Client: The target is the CarD-like/TRCF RNAP-interacting domain-containing protein from Clostridia: MFEIGDKVVYGVVGVCEVENIDTPPIKGISGDYYFLQPVFDSKGIIYSPVDSNKVMIRSIMTVKECDKLKERARNCKKDGELSEKVTPMQYDEHMKSQDALKLMHLIRALYVIKNERAKDLRKMKSADSRMLLAARKLLYGEFAAVYNQTFDEVAEEMDAFLSVD

The starting nanobody is: QVQLVETGGGLVQAGGSLRLSCVASGGTSDLKIMGWFRQAPGKERDFVAGILLINDPTYYQDSVKGRFTISRDNAKNTVYLQMNSLKPEDTAVYYCKANRGYDFLGPSDGDVWGRGTLVTVSS

Computed backbone of the complex, before any changes:
């Protein structure tokens, strides 16, 4: 139920714009598809069937919803939910949830791990580093789209909140 | 560089089944798509089925919907095409394709292709 020009979150790809609703220009394919252009990635158009539910698509958040999440991030050390550990078995569920709070929780939990390892002069594990980068791309990309800011502007502020030791 | 190897082709009677495999190797971590195309003699290479390697949505040419199923085993970097209820019209060389971009429904820059595997469906 999206319209051309809508900004949406498309699974783990992140923020896309609906550029068209049409049949792809490929022989033997019928039906209507959303033509989704990733906003922060130039690797081409994603075609998503209008009536498919295999990948969750939702509208981007409102400014008010983002403001509430930012306030929780600002206070993350005393936030009970954000202070809970996230185990590697839970990473995929958090990433795929389409829930911005769960993404923020994952980012916070990974920064806690990073900070603890840094005390022992250890780098993050490769898998954790990739997960942190992916979760940041999703959440901060959406914030950037909502606030009409650059990714880097959002990341500077949000990382300052979420990486506190 | 990415290399693709198809297996599973052969001769089968109409109504039969075959399962094609495409194993990807070399630099595969940033692939976005994999899929199958086919080329009958004297025809262009046509899209058959594809899979987006992010959350695994699948795409099918209309003539194979309900008969063919694309799936993958991420641990083995392998994509499968299960072909059921085969018809003589399905006779073709089947090619596996991969790309680091999202545009997989037709030929595009950066496509990597396998050598193909022949499927012959007798009446």
């Amino acid at each position: 139920m999206f319209e051309i020009g809508d900004k949406v979150v498309y699974g783990v790809v992140g923020v896309c714009e609906v550029e068209n609703i049409d049949t792809p220009p490929i022989k033997g394919i019928s039906g209507d598809y959303y033509f989704l252009q990733p906003v922060f990635d130039s690797k081409g158009i994603i075609y998503s069937p209008v009536d498919s539910n295999k990948v969750m698509i939702r509208s981007i958040m409102t400014v008010k919803e983002c403001d509430k999440l930012k306030e929780r991030a600002r206070n993350c050390k005393k936030d009970g939910e954000l202070s809970e550990k996230v185990t590697p078995m839970q990473y995929d569920e958090h990433m795929k949830s389409q829930d911005a709070l769960k993404l923020m929780h994952l980012i916070r939990a990974l920064y806690v791990i990073k900070n603890e390892r840094a005390k022992d002069l250890r780098k993050m594990k490769s898998a954790d580093s990739r997960m942190l980068l992916a979760a940041r791309k999703l959440l901060y990309g959406e914030f950037a789209a909502v606030y009409n800011q650059t990714f880097d502007e959002v990341a500077e502020e949000m990382d300052a909140f979420l990486s506190v030791d | 560089q990415v290399q693709l190897v198809e297996t599973g082709g052969g001769l089968v009677q109409a109504g039969g089944s075959l399962r094609l495999s495409c194993v990807a190797s070399g630099g595969t971590s940033d692939l976005k798509i994999m899929g199958w195309f086919r080329q009958a003699p004297g025809k262009e290479r046509d899209f058959v089925a594809g899979i987006l390697l992010i959350n695994d949505p699948t795409y099918y040419q209309d003539s194979v919907k309900g008969r063919f199923t694309i799936s993958r085993d991420n641990a083995k970097n392998t994509v499968y095409l299960q072909m059921n209820s085969l018809k003589p019209e399905d006779t073709a060389v089947y090619y596996c394709k991969a790309n680091r971009g999202y545009d997989f429904l037709g030929p595009s820059d950066g496509d990597v292709w396998g050598r193909g595997t022949l499927v012959t469906v007798s009446s």

Consultant: Every structure and binding outcome here is a prediction from modeled complexes, not a measurement.

Client: Numbering each chain sequentially, should I prioritize the binder replacements L52→K and N55→S?

Consultant: No, predicted binding falls sharply. In the binder's CDR2, L52 rests against target Y10, while N55 only grazes target G11, V12, V55 and K96. The variant cannot be placed reliably on the target. Putting a charge at a hydrophobic contact is a plausible cause, though the serine may contribute.

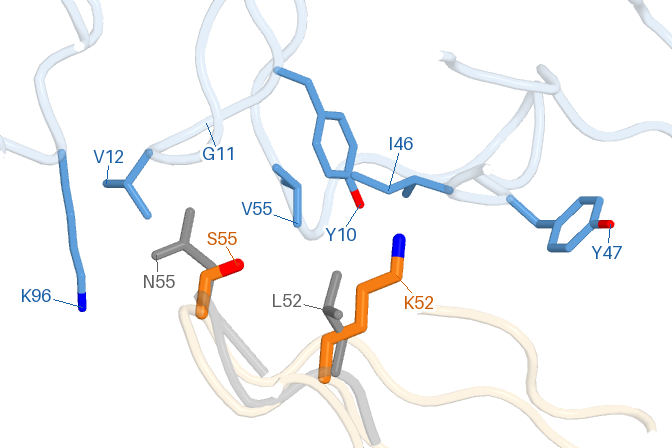
L52→K and N55→S are laid onto the earlier pose near target Y10, V12 and V55, with old side chains gray, new ones orange and target residues blue. Dashes in these pictures mark polar contacts in a single prediction; only those that persist from model to model count as bonds in the text.

Client: Is it true that G101→L with Y102→L would leave binding unaffected?

Consultant: No, it is expected to drop far below that of the starting design. In CDR3, binder Y102 sits against target P38, K43 and I46, and its backbone hydrogen-bonds to that of K43. Binder G101 just brushes K43. No dependable pose emerges with the leucines. Leucine may be a poor substitute for the broad aromatic ring, or the loop may need glycine's flexibility.

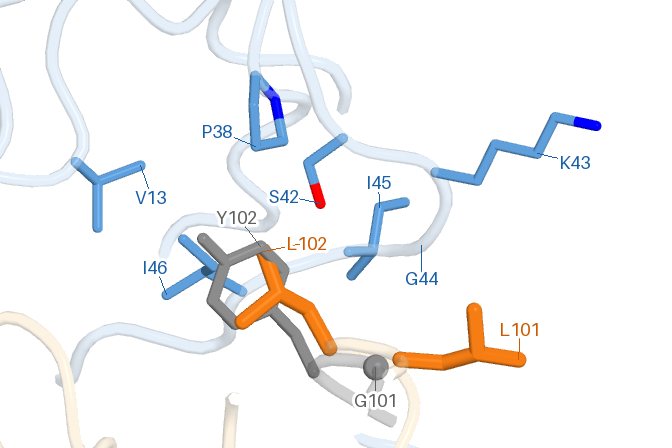
Y102→L and G101→L are shown with target P38, K43 and I46.

Client: Should I expect Y102→E with D103→F to leave binding intact, or change it?

Consultant: The prediction is a large change for the worse, with no trustworthy placement. Glutamate puts a charge where the binder's tyrosine meets nonpolar target P38 and I46, which probably suits them poorly. Binder D103 has only glancing contact with target K43, I45 and Y47, but a bulky ring there could also disturb CDR3.

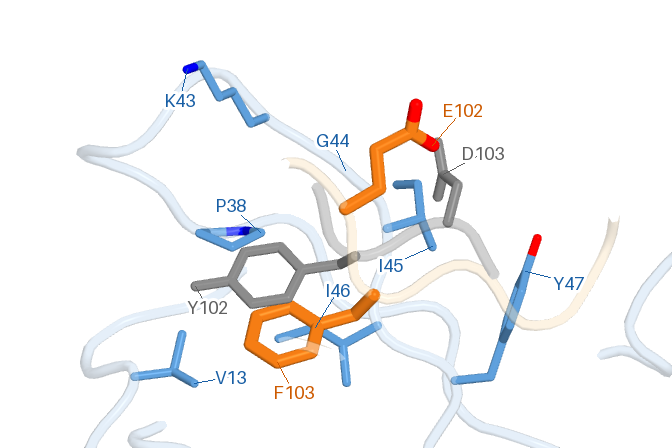
Y102→E and D103→F are shown with target P38, K43, I46 and Y47.

Client: Does the design with L52→K and L105→M retain less affinity than the starting one?

Consultant: Yes, far less is predicted. Binder L105, in CDR3, lies against target P24, I26 and Y47. Methionine keeps that position hydrophobic, so suspicion falls more on the lysine beside target Y10, which also appears in an earlier losing design. The pose is too uncertain to confirm that.

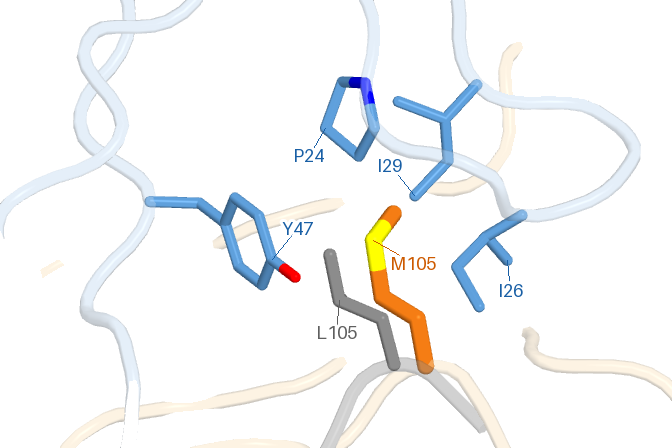
L105→M is laid onto the earlier pose beside target P24, I26, I29 and Y47.

Client: Should we consider N55→E with Y102→S a downgrade?

Consultant: Yes, a severe one in the models, so the starting design stays. Serine is much too small to span target P38, K43 and I46 as binder Y102 does, which may explain why no convincing complex forms. Any effect of glutamate at the lightly engaged binder position 55 cannot be separated out.

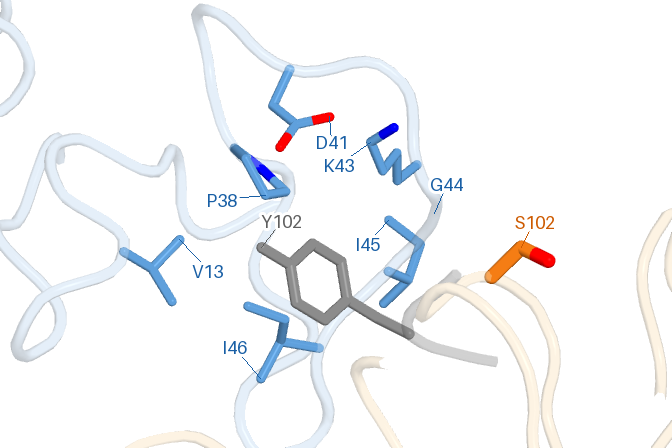
Y102→S is laid onto the earlier pose near target P38, K43 and I46.

Client: Does K32→E with G106→R cost us anything in binding?

Consultant: No, it gains predicted binding and becomes the best design so far. In CDR1, binder K32 has no stable target contact, whereas E32 lies against target K43 and forms a salt bridge with it. In CDR3, binder G106 skims target I26, and R106 skims P25 and Y47. Elsewhere, binder N55 gains contact with target V55 and a hydrogen bond to the V12 backbone, and binder D103 gains a hydrogen bond to target Y47. Pairing opposite charges is an appealing explanation, but neither replacement is tested alone.

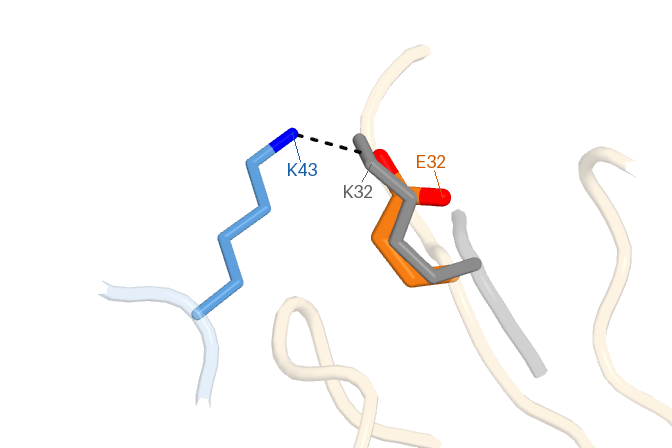
K32→E is shown with target K43.

Client: Should I prioritize adding E32→K and G110→Y to that design?

Consultant: No, computed binding falls. The restored lysine gives up the salt bridge to target K43 and only grazes D41, while binder position 110 makes no lasting contact as either residue. Binder F47 also loses target I26, binder N55 loses target V55, and binder Y102 loses a hydrogen bond to target D41. This supports the idea that a positive charge at 32 suits the nearby target lysine poorly.

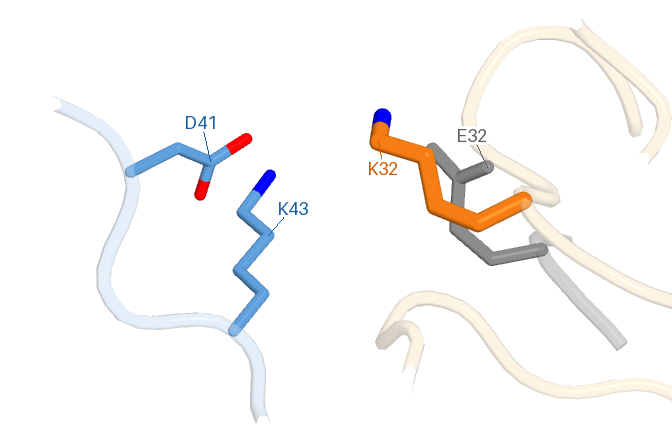
E32→K is shown with target D41 and K43.

Client: Would G101→E with R106→F leave binding unaffected?

Consultant: No, predicted binding drops steeply. Both positions actually make closer contact: binder E101 settles against target K43, and F106 against P25, I26 and Y47. However, binder F47, Y59 and Y102 lose their contacts with target I26, Y33 and G44, respectively. The local gains may come at the expense of the wider fit.

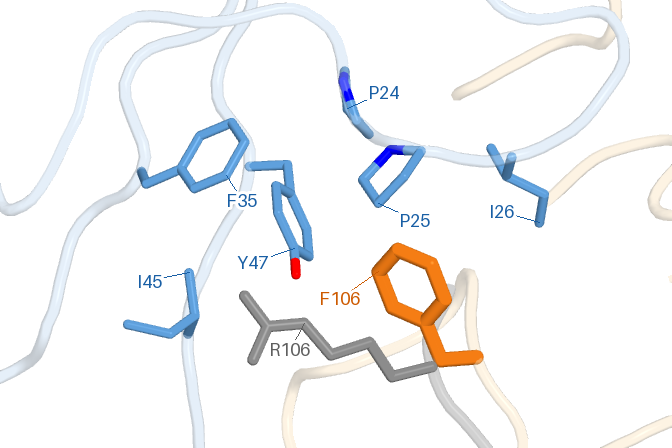
R106→F is shown with target P25, I26 and Y47.

Client: Should I expect L52→V with R106→T to preserve binding, or change it?

Consultant: Expect it to become much worse, as the variant has no reliable modeled pose. In the best design so far, binder L52 contacts target I46, and the shorter valine may not reach it. Binder R106 touches target P25 and Y47 only lightly, but a branched threonine could alter the shape of CDR3.

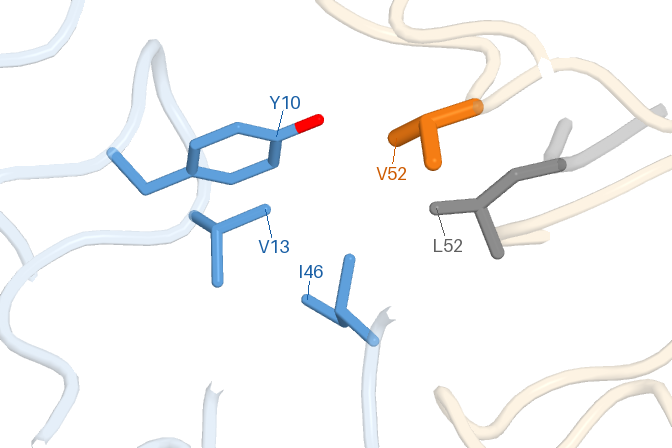
L52→V is shown with target Y10, V13 and I46.

Client: Does the design with P57→V and R100→K retain less affinity than the best so far?

Consultant: No, it is predicted to hold more, and both replacements carry forward. In CDR2, binder P57 contacts target V55, while V57 reaches both P49 and V55, nonpolar partners that suit valine. Binder position 100, in CDR3, only brushes target K43 either way. Binder N55 trades its hydrogen bond to the target V12 backbone for one to Y10, while binder Y102 and L105 lose target G44 and P24, respectively. CDR2 may be better seated, though the credit belongs to the pair.

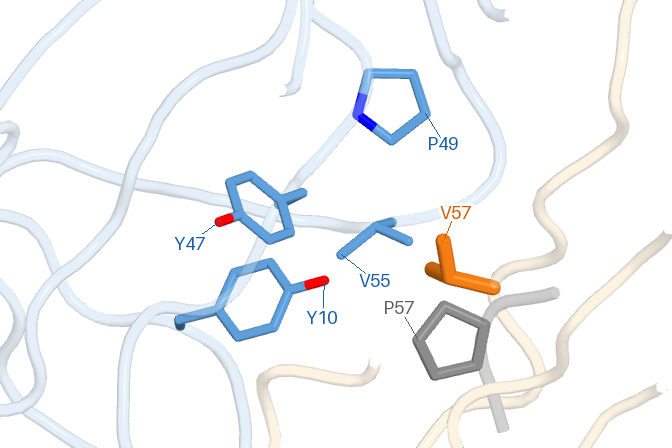
P57→V is shown with target Y10, P49 and V55.

Client: Would Y102→I with D103→A count as a downgrade from there?

Consultant: Yes, a major predicted downgrade. Binder Y102 now covers target V13, P38, K43 and I46, and binder D103 both touches and hydrogen-bonds to target Y47. Isoleucine lacks the flat ring, and alanine's side chain cannot accept a hydrogen bond. Either loss could explain why the variant finds no credible placement.

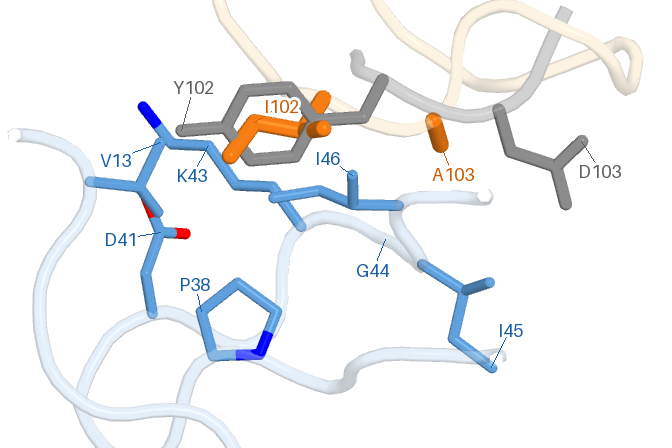
Y102→I and D103→A are shown with target V13, P38, K43 and I46.

Client: Do we give up any binding with E32→S and L105→I?

Consultant: No, modeled binding roughly holds, though the best design so far stays as it is. Binder S32 hydrogen-bonds to target K43 in place of the salt bridge, suggesting that a neutral polar partner can serve. Binder I105 keeps leucine's contacts with target I26 and Y47. Binder V57 and D62 pack less closely with target V55 and S30, respectively, at no evident net cost.

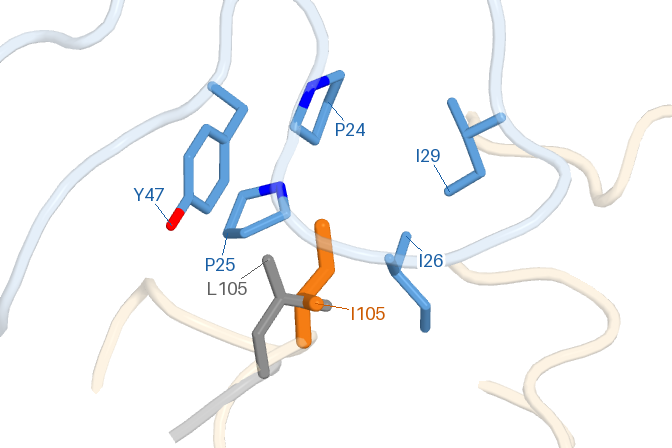
L105→I is shown with target I26 and Y47.

Client: Should V57→S with D103→Q be a priority to make?

Consultant: No, expected binding falls a long way. Binder S57 merely skims target Y10 and V55, where valine fits against P49 and V55. Binder Q103 loses aspartate's hold on target Y47 and only grazes K43 and I45. Packing of binder F47 with target I26, and binder D62 with target S30, also goes. Loosening two loops at once probably explains the size of the fall.

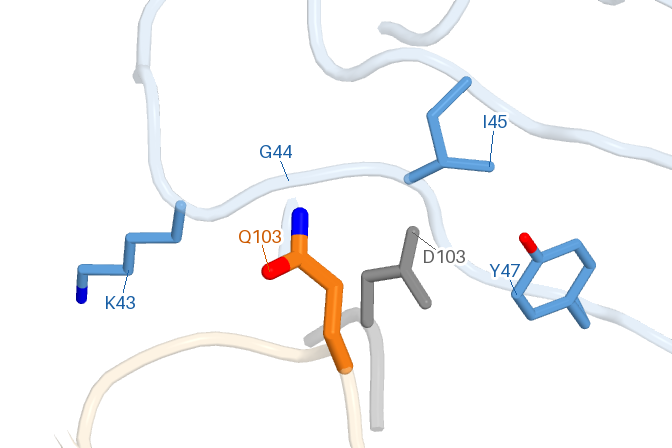
D103→Q is shown with target K43, I45 and Y47.

Client: Is it true that F104→I with L105→F makes no difference to binding?

Consultant: No, predicted binding rises, making this the best design so far. Binder L105 contacts target I26 and Y47, and the larger phenylalanine ring adds P24, P25 and I29, covering more of this hydrophobic patch. Binder Q61 gains a hydrogen bond to the target K27 backbone, while binder V57 loses target V55. Binder position 104 has no consistent contact before or after, so F105 is the likelier contributor, although I104 could act through loop shape.

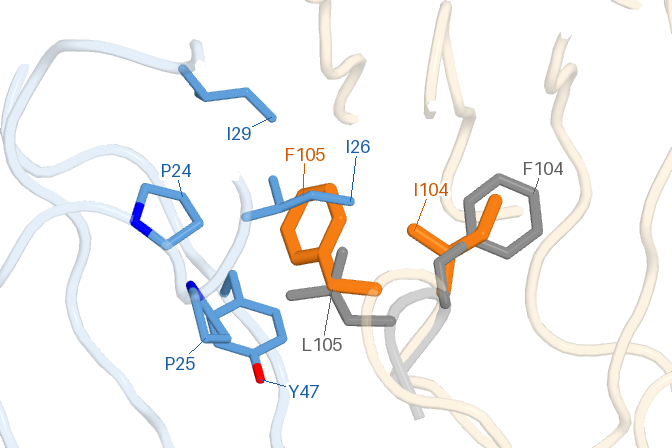
L105→F and F104→I are shown with target P24, P25, I26, I29 and Y47.

Client: Should I expect N55→D with V57→P to alter binding, or leave it intact?

Consultant: It stays about intact in the predictions, and the pair is not adopted. Binder D55 exchanges asparagine's hydrogen bond to target Y10 for one to the V12 backbone, plus a salt bridge with K96. Binder P57 contacts target V55 instead of P49, and binder Q61 loses its bond to target K27. The gains and losses seem to cancel.

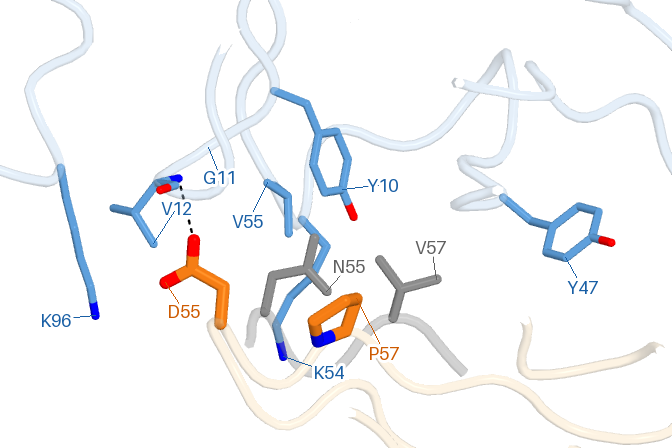
N55→D and V57→P are shown with target Y10, V12, V55 and K96.

Client: Does Y102→T with F105→I leave less affinity than the best design so far?

Consultant: Yes, much less by prediction. Binder T102 keeps the backbone bond to target K43 and the contact with I46, and adds hydrogen bonds to the G44 and I45 backbones. Yet it loses tyrosine's packing with target V13, P38 and K43, and the bond to D41. Binder I105 retains only target I26. Binder L52 gains target I46, but binder N55, V57 and Q61 lose target Y10, P49 and K27, respectively. The new hydrogen bonds apparently cannot make up for removing both rings.

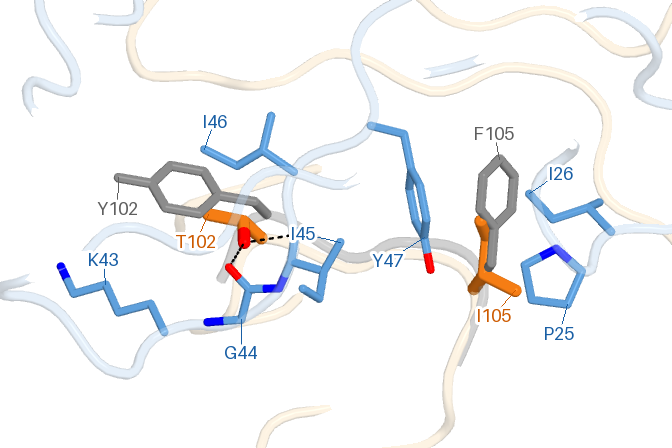
Y102→T and F105→I are shown with target I26, K43, G44, I45 and I46.

Client: Which design is best overall?

Consultant: The one carrying K32→E, P57→V, R100→K, F104→I, L105→F and G106→R. It is predicted to bind far better than the start, with a confidently modeled interface: QVQLVETGGGLVQAGGSLRLSCVASGGTSDLEIMGWFRQAPGKERDFVAGILLINDVTYYQDSVKGRFTISRDNAKNTVYLQMNSLKPEDTAVYYCKANKGYDIFRPSDGDVWGRGTLVTVSS

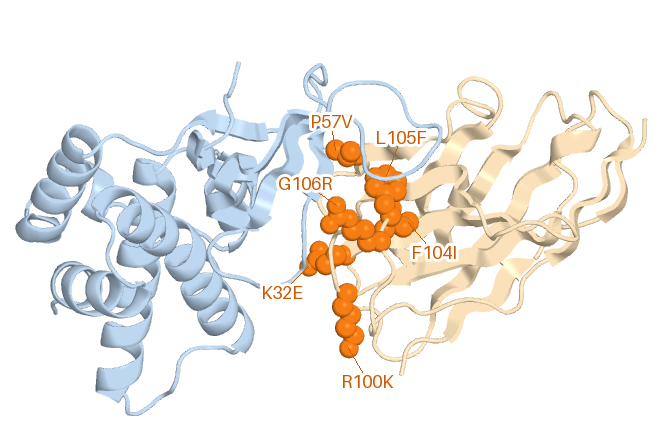
The whole final complex is shown with the target pale blue, the binder pale orange and side chains that differ from the start as orange spheres.

Client: What does this target want from a binder?

Consultant: The predictions favor aromatic rings in CDR3: Y102 against target V13, P38, K43 and I46, and F105 across target P24, P25, I26, I29 and Y47. They also favor binder D103 bonding to target Y47, and an acidic or small polar residue at binder 32 facing target K43. In CDR2, they favor keeping L52, with N55 and V57 or, about equally, D55 and P57. Binder F47, Q61 and D62 hold the target loop from I26 to S30, and binder Y59 meets target Y33 and Y47, though alternatives there are untested.

Because replacements come in pairs, individual blame is uncertain. Still, the predictions argue against lysine at binder 32, replacing L52, G101, Y102 or D103, and adding local contacts that loosen the rest of the interface.